Side-chain changes in a minibinder against a TfoX N-terminal domain

The site on this target, a TfoX N-terminal domain-containing protein from Sphingomonadales, poses a problem of mixed chemistry. Its loops present aromatic rings, methionine and proline alongside exposed backbone groups and charged side chains. A binder must cover the nonpolar surfaces while giving partners to the polar groups that it takes out of water.

Target sequence: MATDRRTVEFLVEQMAGGGTVSAKAMFGEFGIYCDGKMVALVCDDHLFVKPTGGGRAFAAGSEEAPPYPGAKPCLLIDAEKWDDREWLAEIVRITSQELPAPKVRTKRKSG

Starting binder, 91 residues: QISKKQFLKLLKAIINLVKNEDFLNKTMKEQKEYNEVEDEEEQYEEFENTFGVEDEEVEKLLKNLSKKQFIAVLYLIIQAYRIYLRLKRAQ

The two are predicted to dock like this:
């Protein structure tokens, strides 16, 4: 396992103020969910938050990088932020609120 | 550090591998050992939402895959990258 599950459990605990936060192992790494939406990935012990307009503004200056080849660039959250529960809760809350609801489907003739 | 040309080569090679039914089945058994998302539709949707190379050729290659093949391709890309990173750190 590339990412230590204890790292993910710590991050989930730190994010708890942002909503109902959990993690699932996925593709050999971890997806972090808040209120039923996958808001972040943890790949190779690095935290990547899905970008949103509000999230970028809140985390201004954060590097953006794909968690793996072919993935969309995400906000790479420096490990020094991981001890700041209020900061982590806030970016998770913003991201969850701005991402679309789960299981959104596009209608065939909407274009 | 992977160029678009290198990524396309990797993607096409992986797609060719998962077209072999025996290889696909072995890959799917392996990925299930590292996966807590039980629903293949949910896995497919989360990867599609995360995978975002805006390239027409990539999209066409991915659209021709079954859901099992798509999941296997994603798993293999992530495993290959994980190995690559470990090898770089060992240097």
């Amino acid at each position: 396992m590339a990412t230590d599950r204890r790292t993910v459990e710590f991050l989930v605990e730190q994010m708890a103020g942002g909503g109902t936060v959990s993690a699932k192992a996925m593709f050999g790494e971890f997806g972090i969910y808040c209120d039923g939406k996958m808001v972040a990935l943890v790949c190779d012990d690095h935290l990547f938050v899905k970008p949103t307009g509000g999230g970028r503004a809140f985390a201004a200056g954060s590097e953006e990088a794909p968690p793996y080849p072919g993935a969309k660039p995400c906000l790479l959250i420096d490990a020094e932020k991981w001890d700041d529960r209020e900061w982590l809760a806030e970016i998770v809350r913003i991201t969850s609120q701005e991402l679309p609801a789960p299981k959104v489907r596009t209608k065939r003739k909407s274009g | 550090q992977i160029s678009k040309k290198q990524f396309l080569k990797l993607l096409k090679a992986i797609i060719n591998l998962v077209k072999n039914e025996d290889f696909l089945n072995k890959t799917m058994k392996e990925q299930k050992e590292y996966n807590e998302v039980e629903d293949e539709e949910e896995q497919y949707e989360e990867f599609e939402n995360t995978f975002g190379v805006e390239d027409e050729e990539v999209e066409k290659l991915l659209k021709n895959l079954s859901k099992k093949q798509f999941i296997a391709v994603l798993y293999l890309i992530i495993q290959a990258y994980r190995i690559y990173l470990r090898l770089k750190r060992a240097q």

Nothing here is measured in a laboratory; both the structures and the effect of each change are computed.

In the starting model, binder F47, Y75 and I78 lie against target F27, while binder Y81 covers target Y68 and P69. Binder E36, E42, E46, R82 and R89 form salt bridges with target R5, K24, K50, E29 and D44, respectively. Each mutant is made from the best design so far, called the parent, and compared with it. Residues belong to the binder unless marked as the target's.

1. F51S scores below the parent. The phenylalanine, in the loop after helix 3, rests on target G70, whereas serine only grazes target G70, A71 and K72. Glycine leaves its backbone open to a broad side chain, and the small hydroxyl probably covers it poorly. Y34 gains contacts with target F27 and G28, but these do not make up the difference.

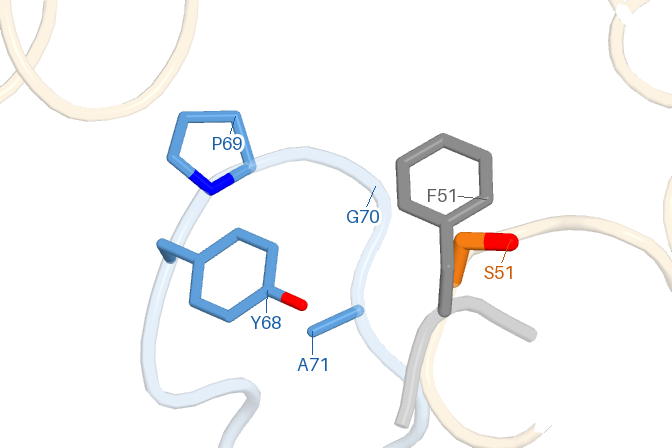
F51S beside target Y68, P69, G70 and A71, with the old side chain gray, the new one orange and target residues blue. Throughout, dashed lines are the polar contacts of just the one model drawn; the text follows the consensus of the predictions, so the two can differ.

2. With T50Q+L74N, computed binding goes up. In helix 3, T50 lies against target L41 and Y68; the longer glutamine trades that packing for a hydrogen bond to target Y68 and keeps the backbone bond to target K72. Position 74, in helix 5, has little target contact before or after. Elsewhere, Q43 loses its packing on target F27, while Y34 settles against that ring and forms backbone hydrogen bonds with target F27 and G28. The added bonds may explain the gain, although neither change is tested alone. This mutant becomes the parent.

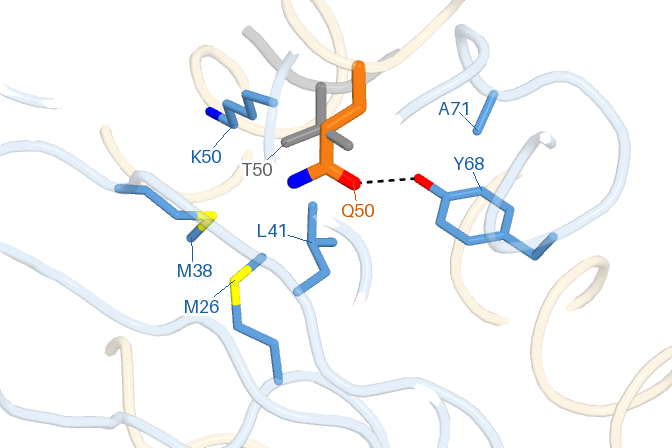
T50Q among target M26, M38, L41, K50, Y68 and A71.

3. N35T is predicted to be severely damaging. The loop asparagine lies against target F27, and with threonine the binder can no longer be placed reliably on the target. Threonine branches close to the backbone and may not accept a turn that suits asparagine, but there are no new contacts with which to check this.

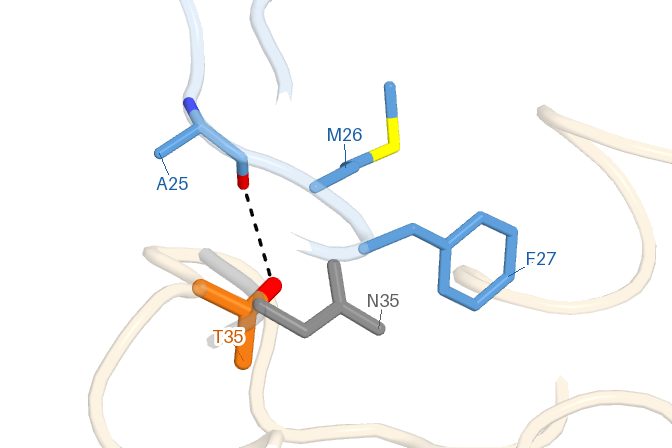
N35T next to target A25, M26 and F27.

4. Predicted affinity falls sharply with E36D+E45Y. Loop residue E36 pairs with target R5, lies along target K24 and A25, and hydrogen-bonds to the backbone of the latter. E45, in helix 3, pairs with target R105. The mutant yields no trustworthy complex. Aspartate keeps the charge but shortens the reach, and tyrosine removes a charge, so either could be responsible.

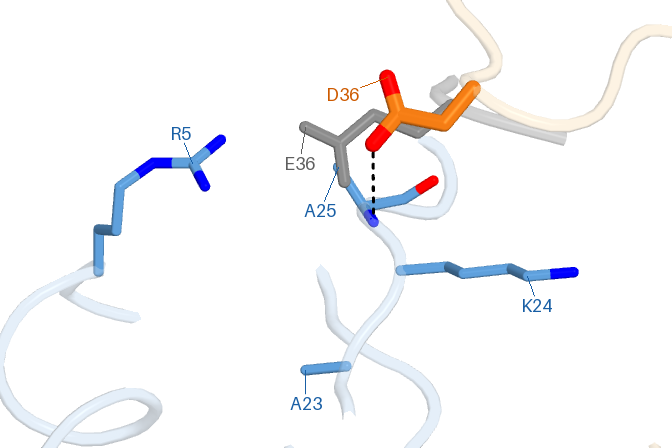
E36D with target R5, A23, K24 and A25.

5. E41A+F51L scores far below the parent. E41, in helix 3, only brushes target R105, and in this parent F51 only brushes target G70 and K72. Such light contacts do not explain why the mutant loses a dependable binding position. The phenyl ring may support the binder's own structure.

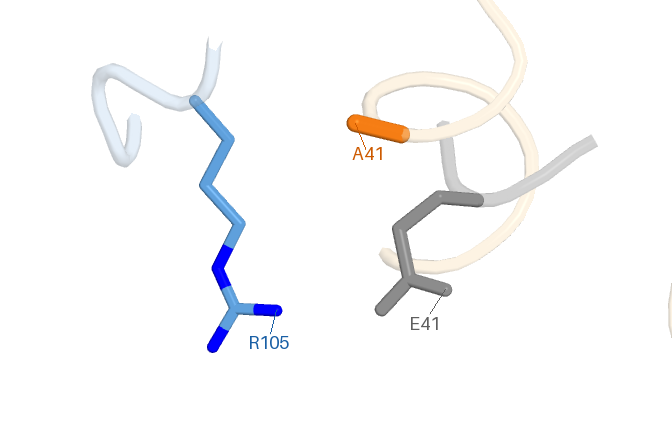
E41A near target R105.

6. For Q31Y+V37D, computed binding goes down steeply. Q31, in helix 2, touches target F27, and loop residue V37 sits against target K24 and M26. The mutant's placement is too uncertain to read contacts from. A carboxylate pressed against methionine would plausibly be costly to strip of water, though this pair cannot separate the two changes.

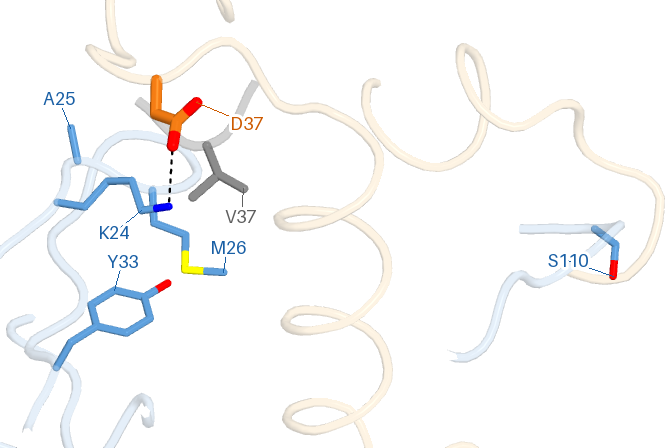
V37D near target K24, A25, M26 and Y33.

7. Y34K+Q50E brings a large fall in predicted affinity. In the parent, Y34 of helix 2 meets target F27 and G28, and Q50 bonds to target Y68 and K72. No reliable arrangement emerges for the mutant. Both changes put a charge where a neutral group meets the target, and lysine also gives up an aromatic face, so either may contribute.

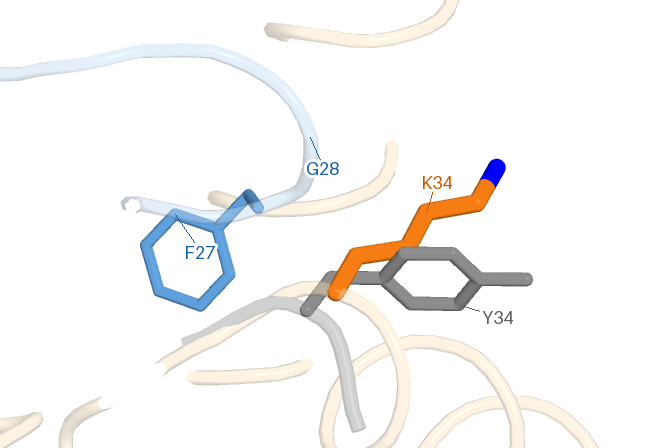
Y34K beside target F27 and G28.

8. D39W+Q50L is predicted to be highly damaging. Loop residue D39 makes only glancing contact with target R105, whereas Q50 hydrogen-bonds to target Y68. Leucine's side chain cannot form that bond, and tryptophan replaces a small acid with a bulky ring. With no credible model of the complex, the cost cannot be assigned to either.

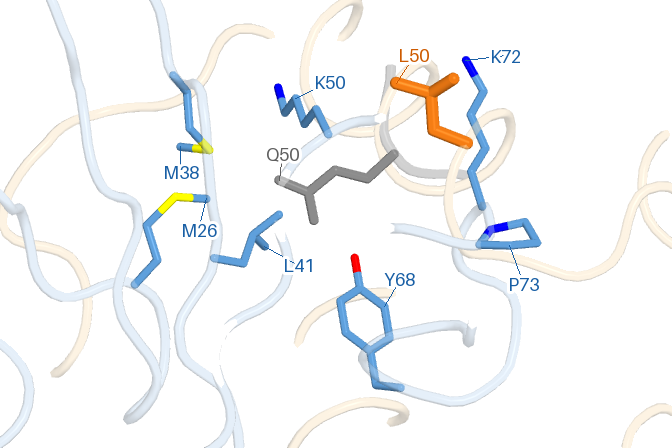
Q50L, laid onto the parent's pose, among target M38, L41, K50, Y68 and K72.

9. With F47N, computed binding goes far down. F47 projects from helix 3 onto target M26 and F27, and the asparagine mutant finds no settled position. This single change suggests that the methionine and phenyl ring of the target need a large nonpolar partner, which a short amide cannot supply.

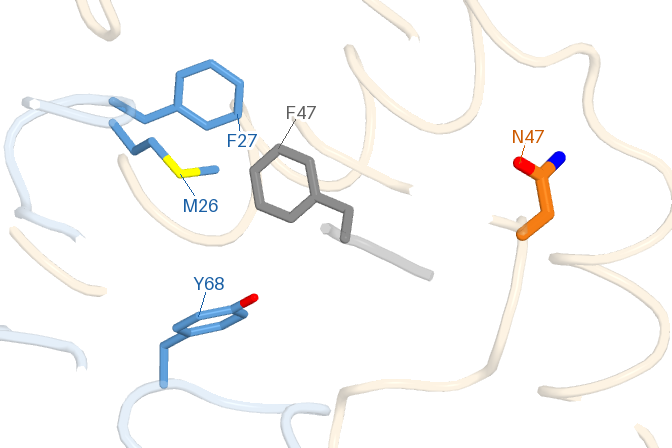
F47N, laid onto the parent's pose, with target M26, F27 and Y68.

10. F51I+L85F scores far below the parent. F51 has only marginal target contact, and L85, in helix 5, rests against target D44; the mutant's contacts cannot be established. Phenylalanine may crowd the aspartate. However, serine, leucine and isoleucine at position 51 have now all appeared in poorer mutants, consistent with a role for that ring, although only serine is tested alone.

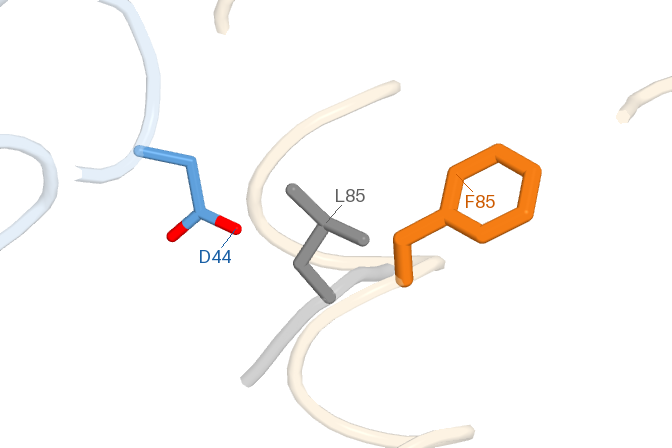
L85F, laid onto the parent's pose, beside target D44.

11. E36Q is predicted to be tolerated, scoring about level with the parent, which is retained. Glutamine loses the salt bridge to target R5 but preserves the packing on target K24 and A25 and the hydrogen bonds to the latter's backbone. Y34 also loses its bond to target G28. Length and hydrogen bonding therefore seem to matter more than charge at position 36, which fits the poor result of the pair containing E36D.

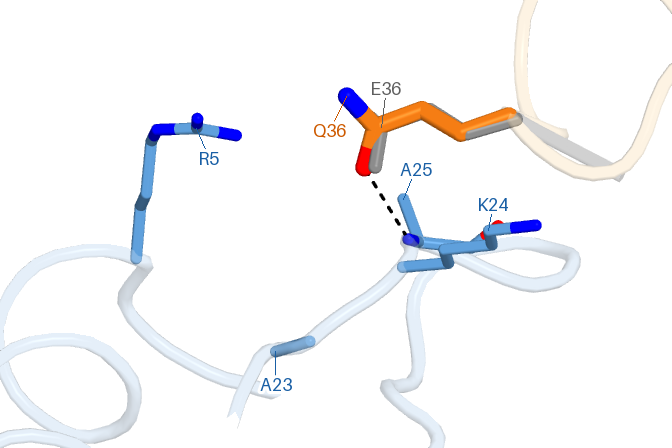
E36Q with target R5, A23, K24 and A25.

12. F7M+Q31V leaves computed binding essentially unchanged, and the parent stays. In helix 1, methionine keeps the contact of F7 with target P69 but not with target G70. Valine meets target F27 as Q31 does. Q50 shifts a hydrogen bond from target Y68 to the backbone of target K72, and Y34 lets go of target G28, so neither lost bond appears indispensable.

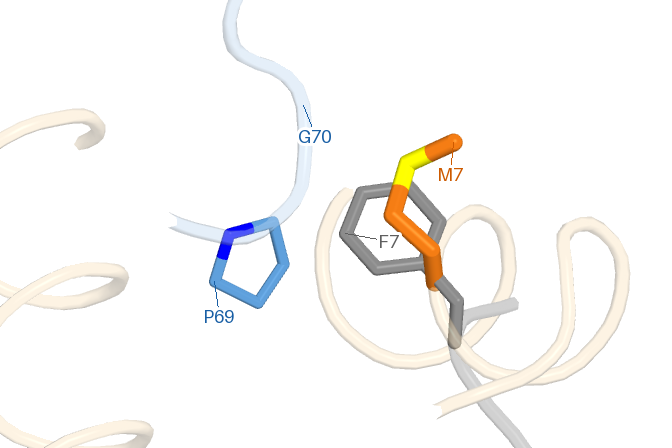
F7M beside target P69 and G70.

13. Predicted affinity falls a long way with Y34F+I78W. F34 scarcely reaches target F27 and lacks the backbone bonds made by Y34. In helix 5, tryptophan contacts target F27 and Y68, as isoleucine does. The surroundings rearrange: Q31, E36 and F47 lose their packing on target F27, K24 and M26, respectively, while E41, F51 and N74 gain contacts. The larger ring may wedge the surfaces apart, or the missing hydroxyl may unsettle helix 2.

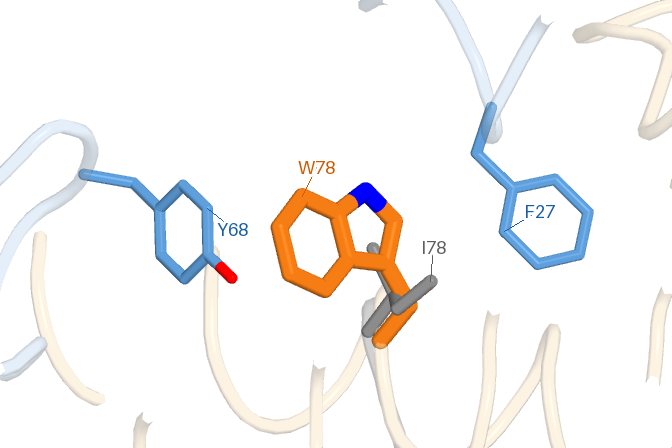
I78W with target F27 and Y68, the parent laid onto the mutant's pose.

14. Q43A+E45D is predicted to be very damaging. Both lie in helix 3, where Q43 skims target F27 and E45 forms a salt bridge with target R105. The mutant has no well-defined binding position. Aspartate has less reach and favors helices less than glutamate, while alanine offers less surface near the target's ring; either effect might matter.

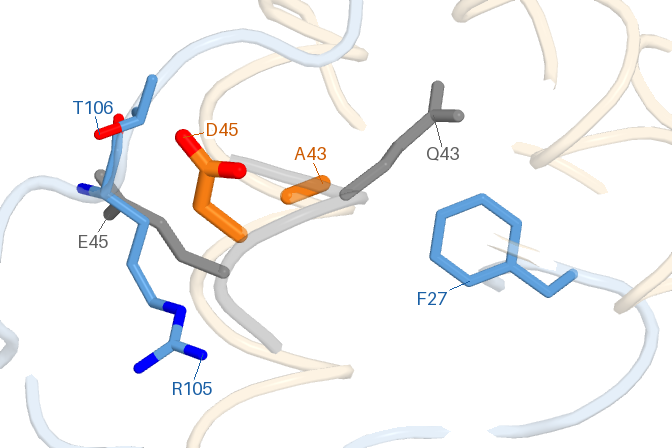
Q43A and E45D with target F27, R105 and T106.

15. Q31Y+Y81W scores above the parent. Position 31 still contacts target F27, and position 81, in helix 5, still covers target Y68 and P69, but each now offers a larger, aromatic surface that plausibly fits these rings better. Y34 loses its contacts with target F27 and G28, while Q43 reaches target M26, Y75 meets target G28 and Q50 adds a bond to the backbone of target K72. Both changes are carried forward. Since Q31Y is acceptable here, V37D becomes the likelier cause of the loss in mutant 6.

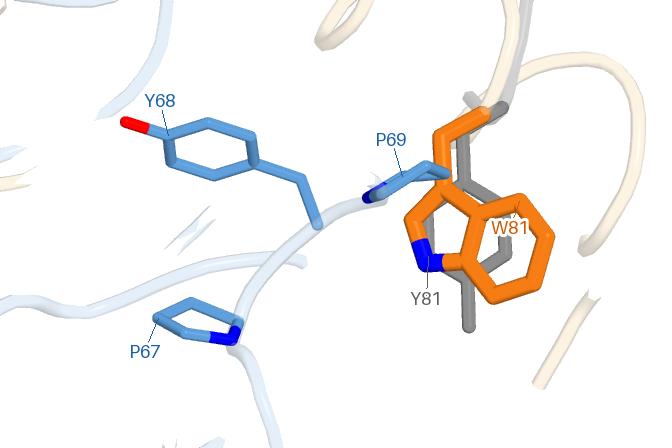
Y81W beside target P67, Y68 and P69.

16. With E41P+Y44M, computed binding goes down markedly. E41 has no persistent target contact, and Y44 only grazes target T106 and R108, so lost contacts hardly explain why no reliable complex is found. Both sit in helix 3, which proline could distort by restricting the backbone and removing an amide hydrogen.

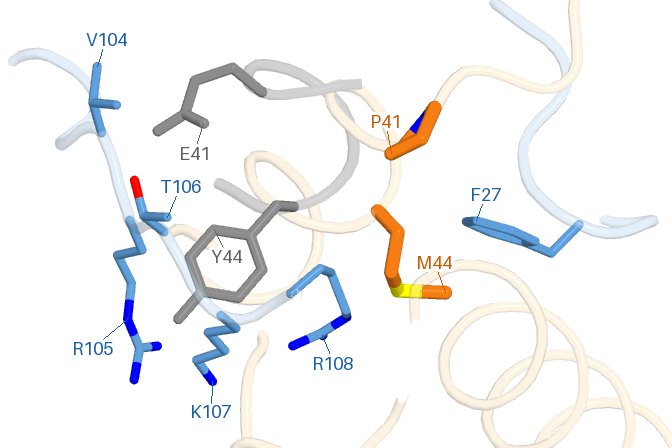
E41P and Y44M with target F27 and the stretch from V104 to R108.

17. Predicted affinity rises with Q43L. In helix 3, glutamine lies against target M26, whereas leucine lies against target F27. Y34 regains its packing on that ring and its backbone bonds to target F27 and G28. In exchange, E46 leaves target M26, Y75 leaves target G28 and Q50 loses its extra bond to target K72. Leucine probably helps complete a nonpolar enclosure around the phenyl ring, and the change is kept.

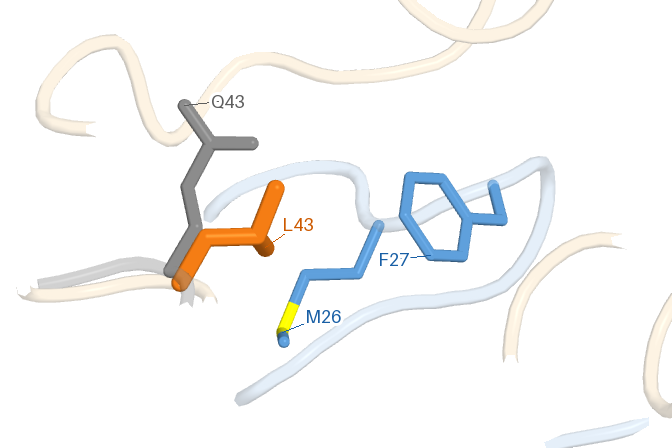
Q43L beside target M26 and F27.

The best design is mutant 17, which carries Q31Y+Q43L+T50Q+L74N+Y81W. It scores far above the starting binder, and its interface is predicted with confidence.

Final sequence: QISKKQFLKLLKAIINLVKNEDFLNKTMKEYKEYNEVEDEEELYEEFENQFGVEDEEVEKLLKNLSKKQFIAVNYLIIQAWRIYLRLKRAQ

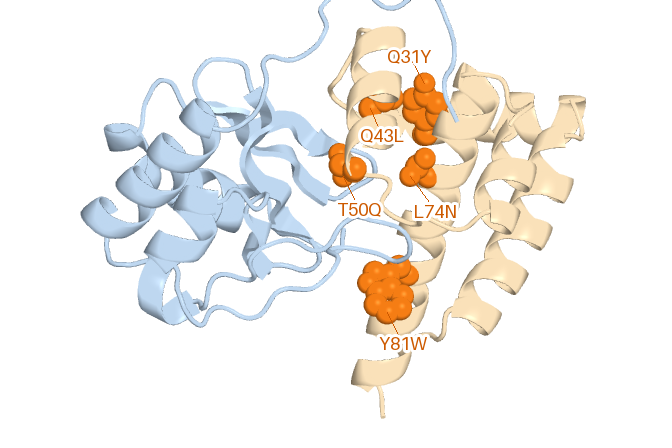
The final complex, with the target pale blue, the binder pale orange and the side chains that differ from the start as orange spheres.

The predictions favor a binder that surrounds target M26 and F27 with aromatic and aliphatic side chains: Y31, Y34, V37, L43, F47, Y75 and I78. Single changes support leucine at 43 and phenylalanine at 47 most directly. At target Y68 and P69, the favored design places a broad ring at 81 and a neutral hydrogen-bonding glutamine at 50, though each arrives with a second change. In the loops, the predictions prefer asparagine at 35, glutamate or glutamine at 36, and phenylalanine at 51 despite its slight target contact. Salt bridges from E42, E46, R82 and R89 persist but are untested, while the one from E36 appears dispensable. The predictions argue against small polar residues at 47 and 51 and threonine at 35. Less certainly, because the evidence comes from pairs, they also disfavor charge at 37, shorter acids at 36 and 45, replacement of Y34, extra bulk at 78 and proline in helix 3.